# Reshaping an antibody against a bacterial phosphatase, swap by swap

A methionine sits in a loop of the target, offering a greasy side chain at a site otherwise rich in arginine, lysine and acidic residues. The target is a bacterial protein of the low molecular weight protein tyrosine phosphatase family, and the binder is an antibody Fv with a heavy and a light chain.

Target sequence: MHGNPINILFVCSRNQWRSPTAERIYRKDDRFNVRSAGVSASARKRVPDRDITWADVIIAMDSSHADRLRPMIRRTLSQVTLHTLDVPDLYQFMDPELVNLLRDRIEGVFT

Starting design: VH: EVQLVESGGGLVQPGGSLRLSCAASGFTLNFYRMSWVRQAPGKGLEWVSVIEARGNTHYADSVKGRFTISRHNSKNTLYLQMNSLRAEDTAVYYCARILFALDVWGQGTTVTVSS VL: DIVMTQSPSFLSASVGDRVTITCRASQGLDDDDLAWYQQKPGKAPKLLIYAVRVLQSGVPSRFSGSGSGTEFTLTISSLQPEDFATYYCQQYEDLPSQTFGQGTKLEIK

The two are predicted to dock like this:
């Protein structure tokens, strides 16, 4: 609503490195409410339908994640906006290089 | 290169006012939460104020009502307006960027409140 | 506010020594929002470690962090001359407050 934070769902494959790091970067940012999930069957948290309907924006770490999400978005009839960052699977959780890359790419989505 | 540079410190009498400035370069200031932290002579670090990316402000109880944090986005500059200054406000004042912890610090500017 | 207490407040050590500094939080830091800073006389603090154990870019690998819950440690595996400084822990879990420990001064023996 007016002044309400934007709901962002961050998505990668297994929800171990990239998307949880993005969530931690923004978890205490008053502009956003954030969650993260993975599209793989082996993900720590698999993307639930309720997170798709909750989100205003879904940010996928690469195009393969976005491709997996599109049919799920259609199934939920959600009006969510989907963005793709192109952040490679080269980093562990909270790696300073990953933090800086995610910060740069995600801020680009909202400017 | 990411850099913060404070200015505006000086000697002031109790009850007086000062405005501190913090010029940011190498990043866009209003994309980050920003903080003022002070250190009295020979003492530890004390957080003073935070401004959030959306512009909401927060203050330590010891300065609430007397200090105002603000920013000018087109000048990429953070400010601390300090009013009704007291002897216990004597300190080096640092501005710092918040990315998780305080990842970038300025060099500090000294405020001395003395009769 | 979460109160941060460091021990020891003062530590004397020699170059090459292994040094451990402890930080205790009055409440558990469930999200591991704990940082360590180094400050040399007349200089601003410098971030060493965030998220309990993640080294900031450019920080030498002789520095490490560990701990969970209410108890955290900073370890310097082999002291170098440039490591003699004051060290602060900080919690950033209970925002907006950013409470610091009182500091540990590390001096040459």
């Amino acid at each position: 609503m007016h002044g309400n934070p934007i709901n962002i769902l961050f998505v990668c494959s297994r929800n171990q490195w990239r998307s949880p790091t993005a969530e931690r970067i923004y978890r205490k940012d008053d502009r956003f409410n954030v969650r993260s999930a993975g599209v793989s069957a082996s993900a720590r948290k698999r993307v639930p339908d309720r997170d798709i309907t909750w989100a205003d924006v879904i940010i996928a770490m690469d195009s393969s994640h976005a491709d997996r999400l599109r049919p799920m978005i259609r199934r939920t009839l959600s009006q969510v906006t989907l963005h793709t960052l192109d952040v490679p699977d080269l980093y562990q959780f909270m790696d300073p290089e990953l933090v800086n890359l995610l910060r740069d790419r995600i801020e680009g989505v909202f400017t | 290169e990411v850099q913060l540079v404070e200015s505006g410190g000086g000697l002031v009498q109790p009850g007086g006012s000062l405005r501190l400035s913090c010029a940011a370069s190498g990043f866009t200031l209003n994309f980050y939460r920003m903080s003022w932290v002070r250190q009295a002579p020979g003492k530890g670090l004390e957080w003073v104020s935070v401004i959030e990316a959306r512009g909401n402000t927060h203050y330590a109880d010891s300065v609430k009502g007397r200090f105002t944090i603000s920013r000018h986005n087109s000048k990429n500059t953070l400010y601390l307006q300090m009013n009704s200054l007291r002897a216990e406000d004597t300190a080096v004042y640092y501005c710092a960027r918040i990315l998780f912890a305080l990842d970038v610090w300025g060099q500090g500017t000294t405020v001395t409140v003395s009769s | 506010d979460i109160v941060m207490t460091q021990s020891p407040s003062f530590l004397s050590a020699s170059v090459g020594d292994r040094v451990t500094i402890t930080c205790r939080a009055s409440q558990g830091l469930d999200d591991d929002d704990l940082a360590w800073y180094q400050q040399k006389p007349g200089k601003a603090p410098k971030l060493l470690i965030y998220a309990v154990r993640v080294l900031q870019s450019g920080v030498p690998s002789r520095f490490s962090g560990s701990g969970s819950g209410t108890e955290f440690t900073l370890t310097i595996s082999s002291l170098q001359p440039e490591d003699f400084a004051t060290y602060y822990c900080q919690q950033y879990e209970d925002l907006p407050s950013q409470t610091f420990g009182q500091g540990t001064k590390l001096e040459i023996k």

Every structure and binding change described here is a computed prediction rather than an experimental observation. Residues are numbered sequentially along each chain, not by an antibody scheme.

At the start, heavy Phe100 and light Tyr50 both rest against that methionine, target Met94. Light Asp31 and Asp33 form salt bridges with the target's Arg27 and Lys28 patch, while CDR-H2 lies against target Asp30 and Arg31. Each candidate is compared with the baseline, the best design so far, and its swaps are carried forward only if predicted binding improves.

## Light D31E

Relative to the baseline, light D31E gives an equivalent predicted binder. In CDR-L1, Asp31 makes a backbone hydrogen bond to target Arg24 and both packs and forms a salt bridge with target Arg27. Glutamate, one carbon longer, keeps the hydrogen bond and packing but loses the salt bridge. Elsewhere, heavy Arg54 gains contact with target His2.

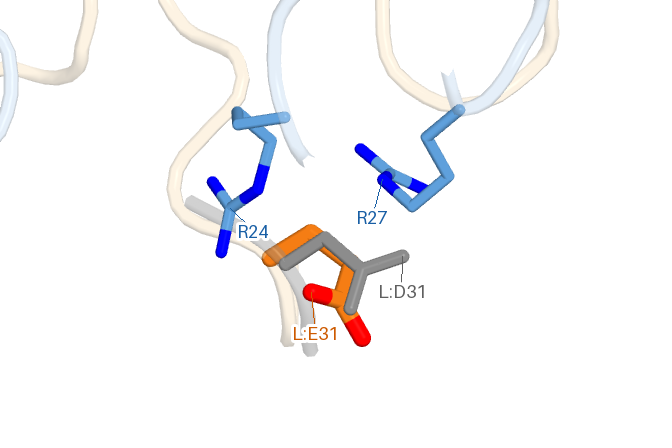
Light D31E, with the old side chain in gray, the new one in orange, and target Arg24 and Arg27 in blue. Each close-up shows one of several predicted models, with close polar atoms joined by dashes; the text goes by what most predictions agree on, which may be fewer bonds.

## Light D31Q

Light D31Q is expected to make binding neither tighter nor looser. Neutral glutamine also gives up the salt bridge while preserving the other contacts with target Arg24 and Arg27, and light Glu93 loses its backbone hydrogen bond to target Lys28. On this baseline, the charge at light position 31 appears dispensable.

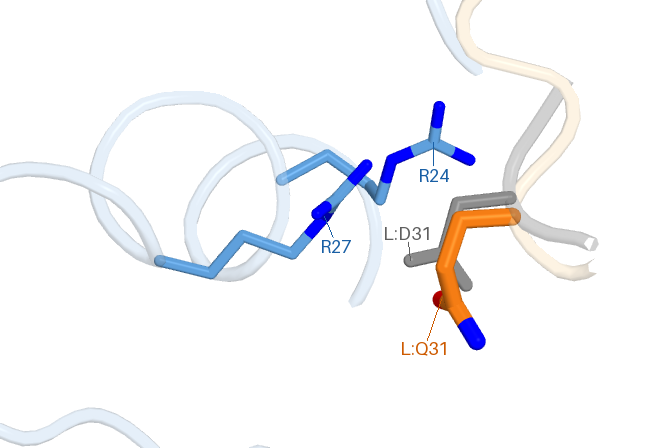
Light D31Q beside target Arg24 and Arg27.

## Light Y50T

With light Y50T, the prediction is a far poorer binder than the baseline. This framework tyrosine lies against target Met94 and hydrogen-bonds to its backbone. Threonine also has a hydroxyl, but is probably too short to do either job. The candidate has no reliable modelled pose, so that explanation rests on the old contacts alone.

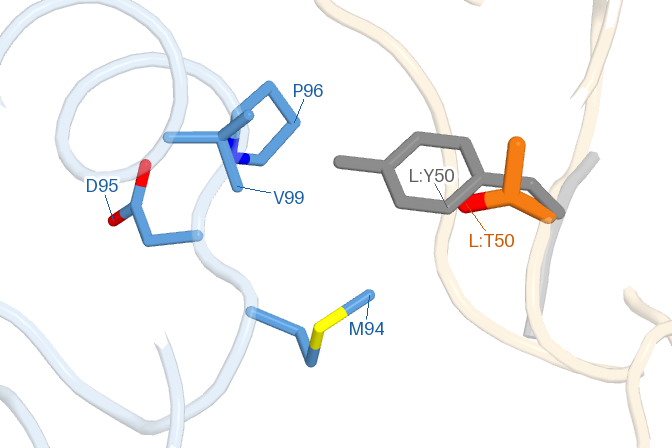
Light Y50T with target Met94, Asp95, Pro96 and Val99.

## Heavy F100I

For heavy F100I, the predicted call is enhanced binding. In CDR-H3, Phe100 touches target Arg24, Ile25, Met94 and Val99, whereas isoleucine keeps only Ile25 and Met94. Heavy Arg54 gains a backbone hydrogen bond to target Asp30, and light Glu93 loses its bond to target Lys28.

A compact, branched side chain may fit this hydrophobic patch more comfortably, though the contacts alone do not explain the gain. This candidate becomes the baseline.

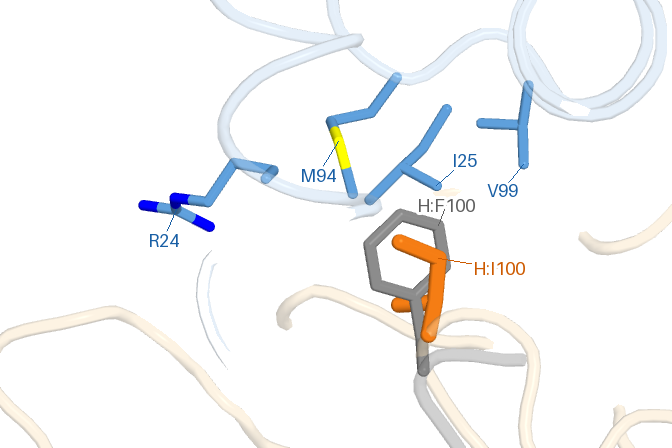
Heavy F100I among target Arg24, Ile25, Met94 and Val99.

## Light S57T

Compared with the new baseline, light S57T yields an equivalent binder in the model. Serine in CDR-L2 only grazes target Pro96, and threonine does the same. Its extra methyl group apparently finds nothing to grip.

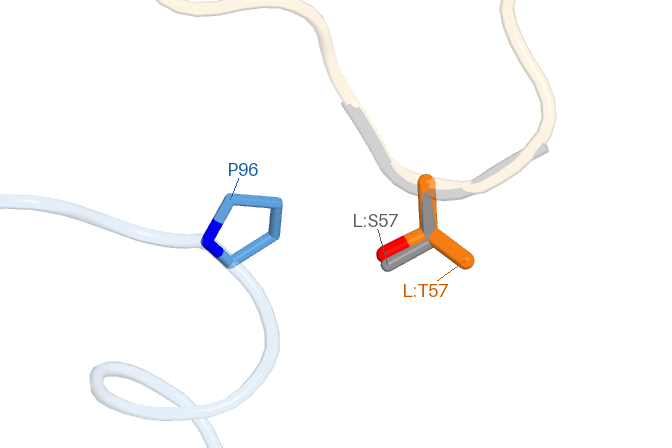
Light S57T near target Pro96.

## Heavy F31W

Heavy F31W leaves predicted binding neither tighter nor looser. In CDR-H1, both residues make backbone hydrogen bonds to target Arg31 and Arg103 and lean on target Thr111. The larger tryptophan also reaches target Glu107, a reminder that added contact need not bring added benefit.

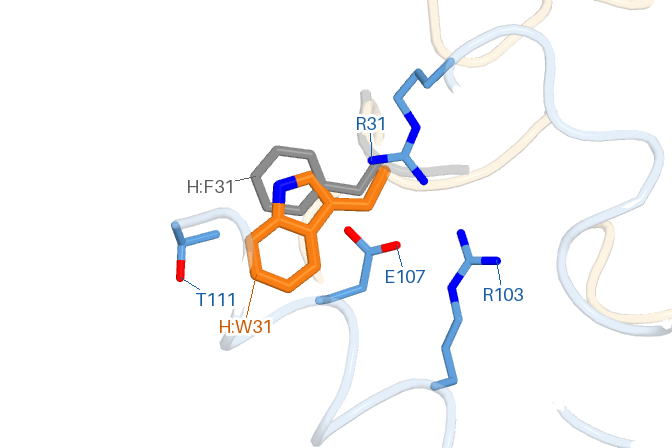
Heavy F31W with target Arg31, Arg103, Glu107 and Thr111.

## Heavy N56G

With heavy N56G, the binder is computed to be on par with the baseline. Asn56 in CDR-H2 hydrogen-bonds to target Asp30, while glycine merely brushes target His2 and Asp30. The lost bond seems to be worth little, as often happens when water can take a partner's place.

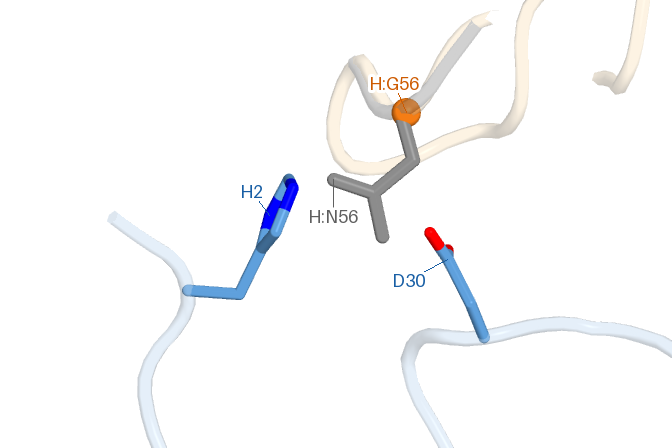
Heavy N56G near target His2 and Asp30.

## Heavy F31Q + A53N + R54N

The prediction for heavy F31Q + A53N + R54N is sharply reduced binding. In the baseline, heavy Phe31 contacts target Thr111, and heavy Ala53 sits against target Arg31. Heavy Arg54 lies along target His2, Asp30 and Arg31 and hydrogen-bonds to the backbone of target Gly3 and Asn4.

With polar amides at all these positions, no trustworthy pose emerges. Lost packing and reach are plausible causes, but no single swap can be blamed.

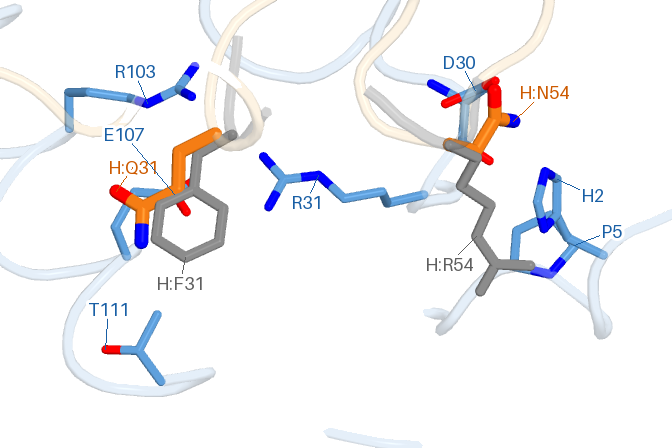
Heavy R54N and F31Q laid onto the earlier pose, with target residues including His2, Asp30, Arg31, Arg103 and Thr111.

## Heavy E52R

Relative to the baseline, heavy E52R makes an equivalent predicted binder. Glu52 in CDR-H2 presses against target Asp30, placing like charges close together. Arginine removes that pairing and still touches Asp30, while heavy Ile100 gains contact with target Val99. No salt bridge appears, however, which may be why reversing the charge earns nothing.

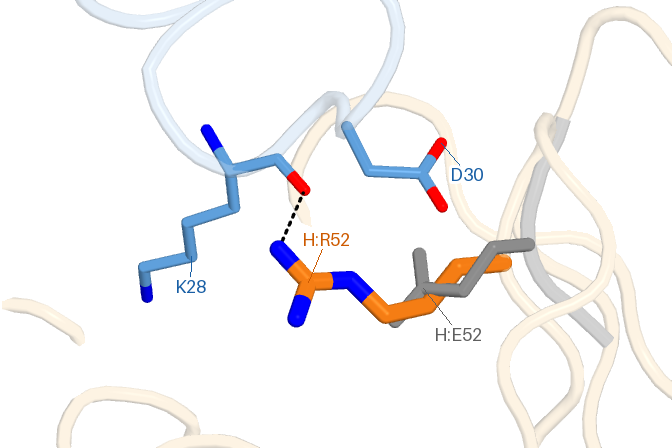
Heavy E52R beside target Lys28 and Asp30.

## Heavy E52D + heavy N56H + light D31I

Heavy E52D + heavy N56H + light D31I is expected to make a looser binder. Heavy Asp52 still puts a negative charge by target Asp30, and heavy His56 preserves the hydrogen bond to it. Light Ile31 stays against target Arg27 but cannot form the salt bridge.

Heavy Arg54 loses its backbone bond to target Asp30, while heavy Ile100 and light Glu93 gain contacts with target Val99 and Lys28, respectively. These mixed changes do not single out a cause.

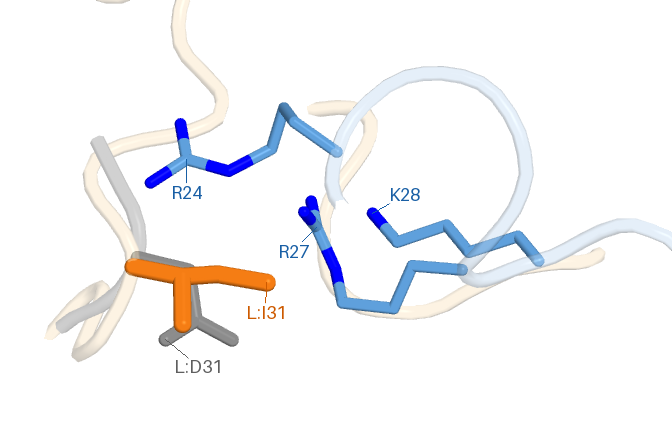
Light D31I with target Arg24, Arg27 and Lys28.

## Heavy E52M + light A51I + light Q56D

With heavy E52M + light A51I + light Q56D, the prediction is a better binder. Heavy Met52 removes the like charge beside target Asp30, though it hardly touches that residue. In CDR-L2, Ala51 only skims target Met94, whereas Ile51 packs against both Phe93 and Met94. Light position 56 stays at the fringe of target Pro96.

Heavy Ile100 also picks up target Val99, and heavy Asn56 loses its bond to target Asp30. Fuller hydrophobic packing is a plausible contributor, but the swaps share the credit, and all enter the baseline.

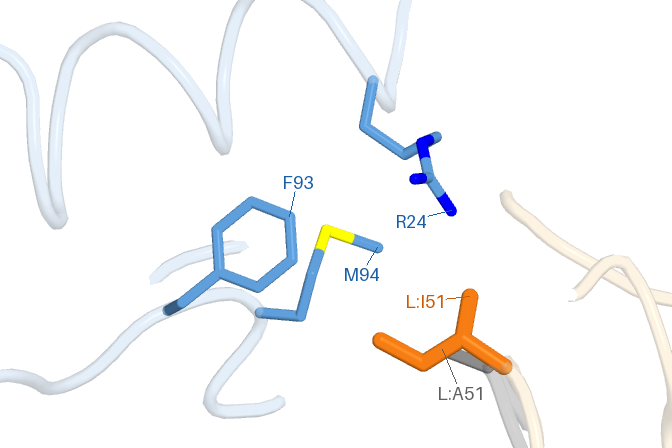
Light A51I with target Arg24, Phe93 and Met94.

## Light L55W

Against the updated baseline, light L55W makes a better predicted binder. Leucine in CDR-L2 scarcely reaches target Pro96. Tryptophan packs against it, as aromatic rings often do with proline, and adds a backbone hydrogen bond to target Asn100.

The whole pose shifts too. Heavy Asn30 pairs backbone to backbone with target Met1. Heavy Phe31 gives up its backbone bonds and its contact with target Thr111 to lie against target Met1 and Arg31. The gain may come from both the new ring and this repositioning, and the swap is kept.

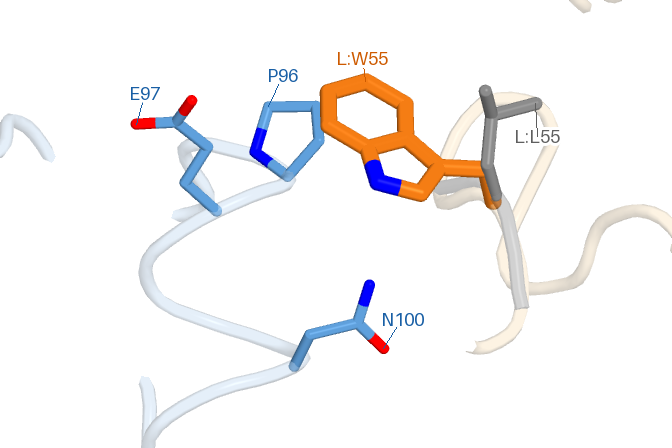
Light L55W with target Pro96, Glu97 and Asn100, the old binder laid onto the new pose.

## Light D31A

Light D31A is computed to make a far looser binder. In the current baseline, light Asp31 packs and forms salt bridges with both target Arg27 and Lys28. Alanine retains only the backbone hydrogen bond to target Arg24.

Glutamate and glutamine are tolerated on the starting design without a salt bridge, but both still lie against Arg27. Alanine may simply be too short, or the position may matter more now that it also engages Lys28.

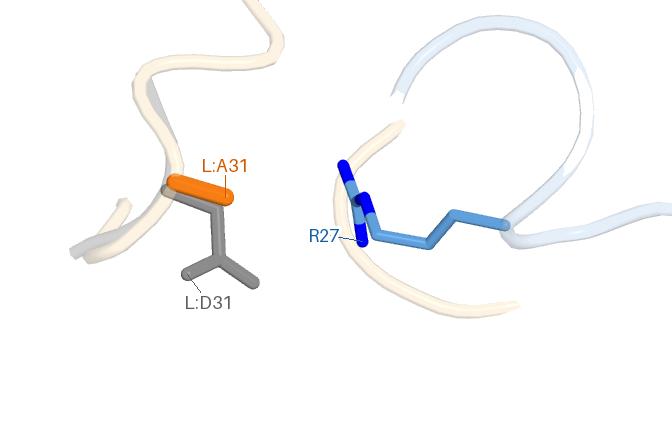
Light D31A near target Arg27, the old binder laid onto the new pose.

## Heavy N56Q

With heavy N56Q, modelled binding is on par with the baseline. Heavy Asn56 now has no lasting contact with the target, and the longer glutamine finds none either.

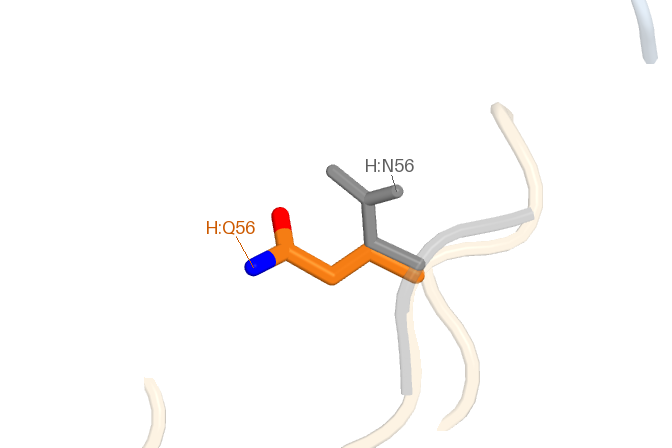
Heavy N56Q, with no target residue close enough to draw.

## Light R53S

For light R53S, the predicted call is no real change in binding. Arg53 in CDR-L2 rests on target Pro96, and serine nearly loses touch with it. That contact seems expendable, perhaps because light Val54 and Trp55 also cover the proline.

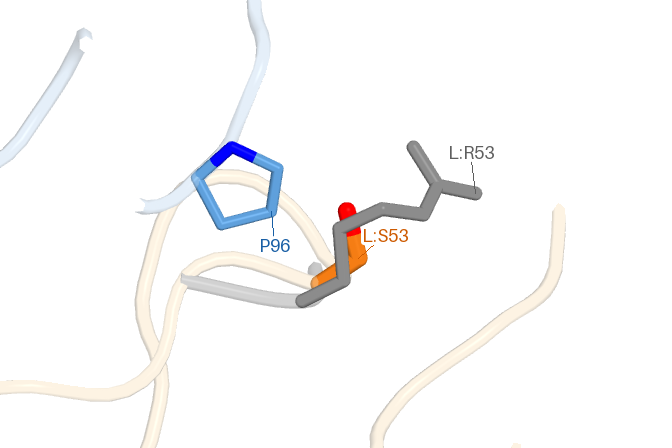
Light R53S near target Pro96.

## Light D33W

Relative to the baseline, light D33W gives an equivalent computed binder. Asp33 in CDR-L1 forms a salt bridge with target Lys28. Tryptophan instead packs against target Ile25 and Lys28, while light Asp31 stops packing on that lysine. The new nonpolar contact may roughly repay what is lost.

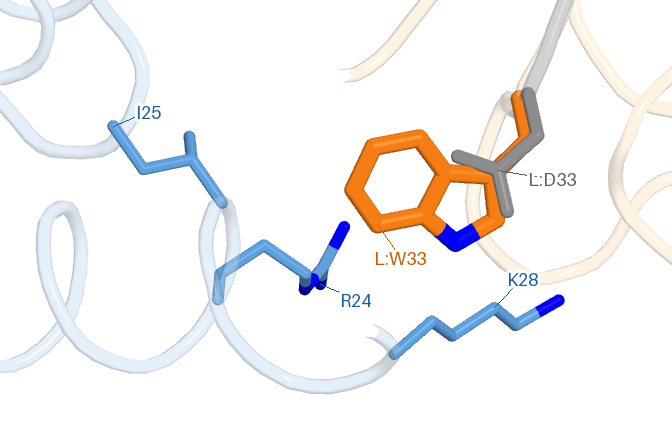
Light D33W with target Arg24, Ile25 and Lys28.

## Heavy R54K

Heavy R54K is expected to bind neither more tightly nor more loosely. Lysine keeps arginine's packing and backbone hydrogen bond with target Asp30, but drops the bond to target Gly3 and the contact with Pro5. This suggests that reaching the target's N-terminal loop from here adds little.

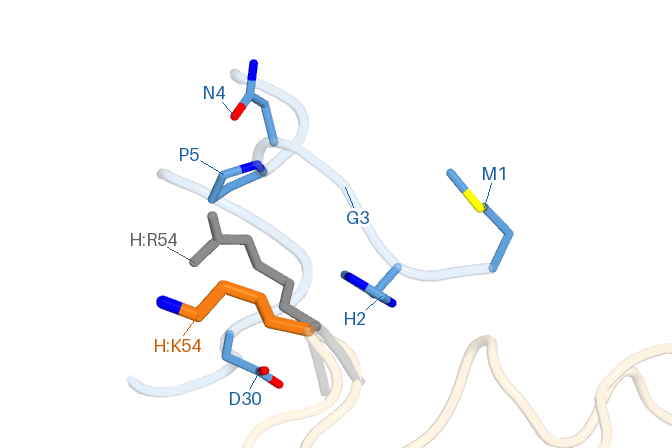
Heavy R54K with target Met1 through Pro5 and Asp30.

## Heavy M52K

With heavy M52K, the prediction is a poorer binder than the baseline. Methionine and lysine both lie against target Asp30, and lysine, like arginine earlier, forms no salt bridge. Heavy Phe31 loses contact with target Phe32, and heavy Tyr32 with target Arg31. An unpaired charge may be costly here, or the disturbance to CDR-H1 may be responsible.

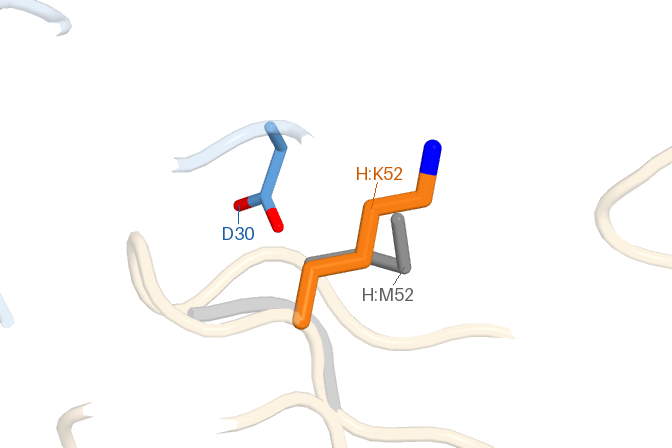
Heavy M52K beside target Asp30.

## The resulting design

The best design overall: VH: EVQLVESGGGLVQPGGSLRLSCAASGFTLNFYRMSWVRQAPGKGLEWVSVIMARGNTHYADSVKGRFTISRHNSKNTLYLQMNSLRAEDTAVYYCARILIALDVWGQGTTVTVSS VL: DIVMTQSPSFLSASVGDRVTITCRASQGLDDDDLAWYQQKPGKAPKLLIYIVRVWDSGVPSRFSGSGSGTEFTLTISSLQPEDFATYYCQQYEDLPSQTFGQGTKLEIK

It carries heavy E52M + F100I and light A51I + L55W + Q56D, and is predicted to bind far better than the start, with a confidently modelled interface.

Several residues end up with new partners. Heavy Ile100 now lies against target Arg103, which also forms a salt bridge with light Asp56. Light Tyr50 packs against target Val99 and Arg103 and hydrogen-bonds to Asn100 and Arg103, while light Ile51 covers target Ile25 and Met94.

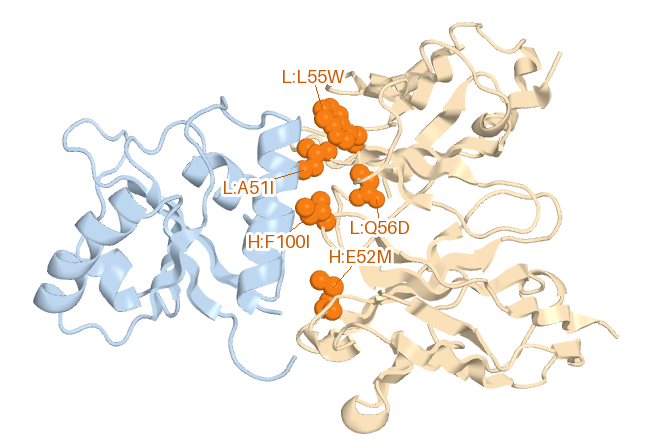
The whole final complex, with the target in pale blue, the binder in pale orange, and side chains that differ from the start as orange spheres.

## What this target wants from a binder

The predictions favor hydrophobic and aromatic side chains along the target surface from Met94 to Arg103. That means tyrosine at light 50, tryptophan at light 55 against target Pro96, and isoleucine over phenylalanine at heavy 100. Light Ile51, light Asp56 and heavy Met52 are favored as a group.

At target Arg27 and Lys28, they favor a side chain at light 31 long enough to stay in contact, with aspartate adding salt bridges in the final pose. Beside target Asp30, neutral methionine at heavy 52 fares better than lysine, so an opposite charge is no automatic gain.

Avoid cutting light Tyr50 down to threonine or light Asp31 to alanine, and avoid turning heavy Phe31, Ala53 and Arg54 into amides together. The single swaps tried at heavy 31, 54 and 56 and at light 33, 53 and 57 leave predicted binding about the same, so those positions offer some freedom.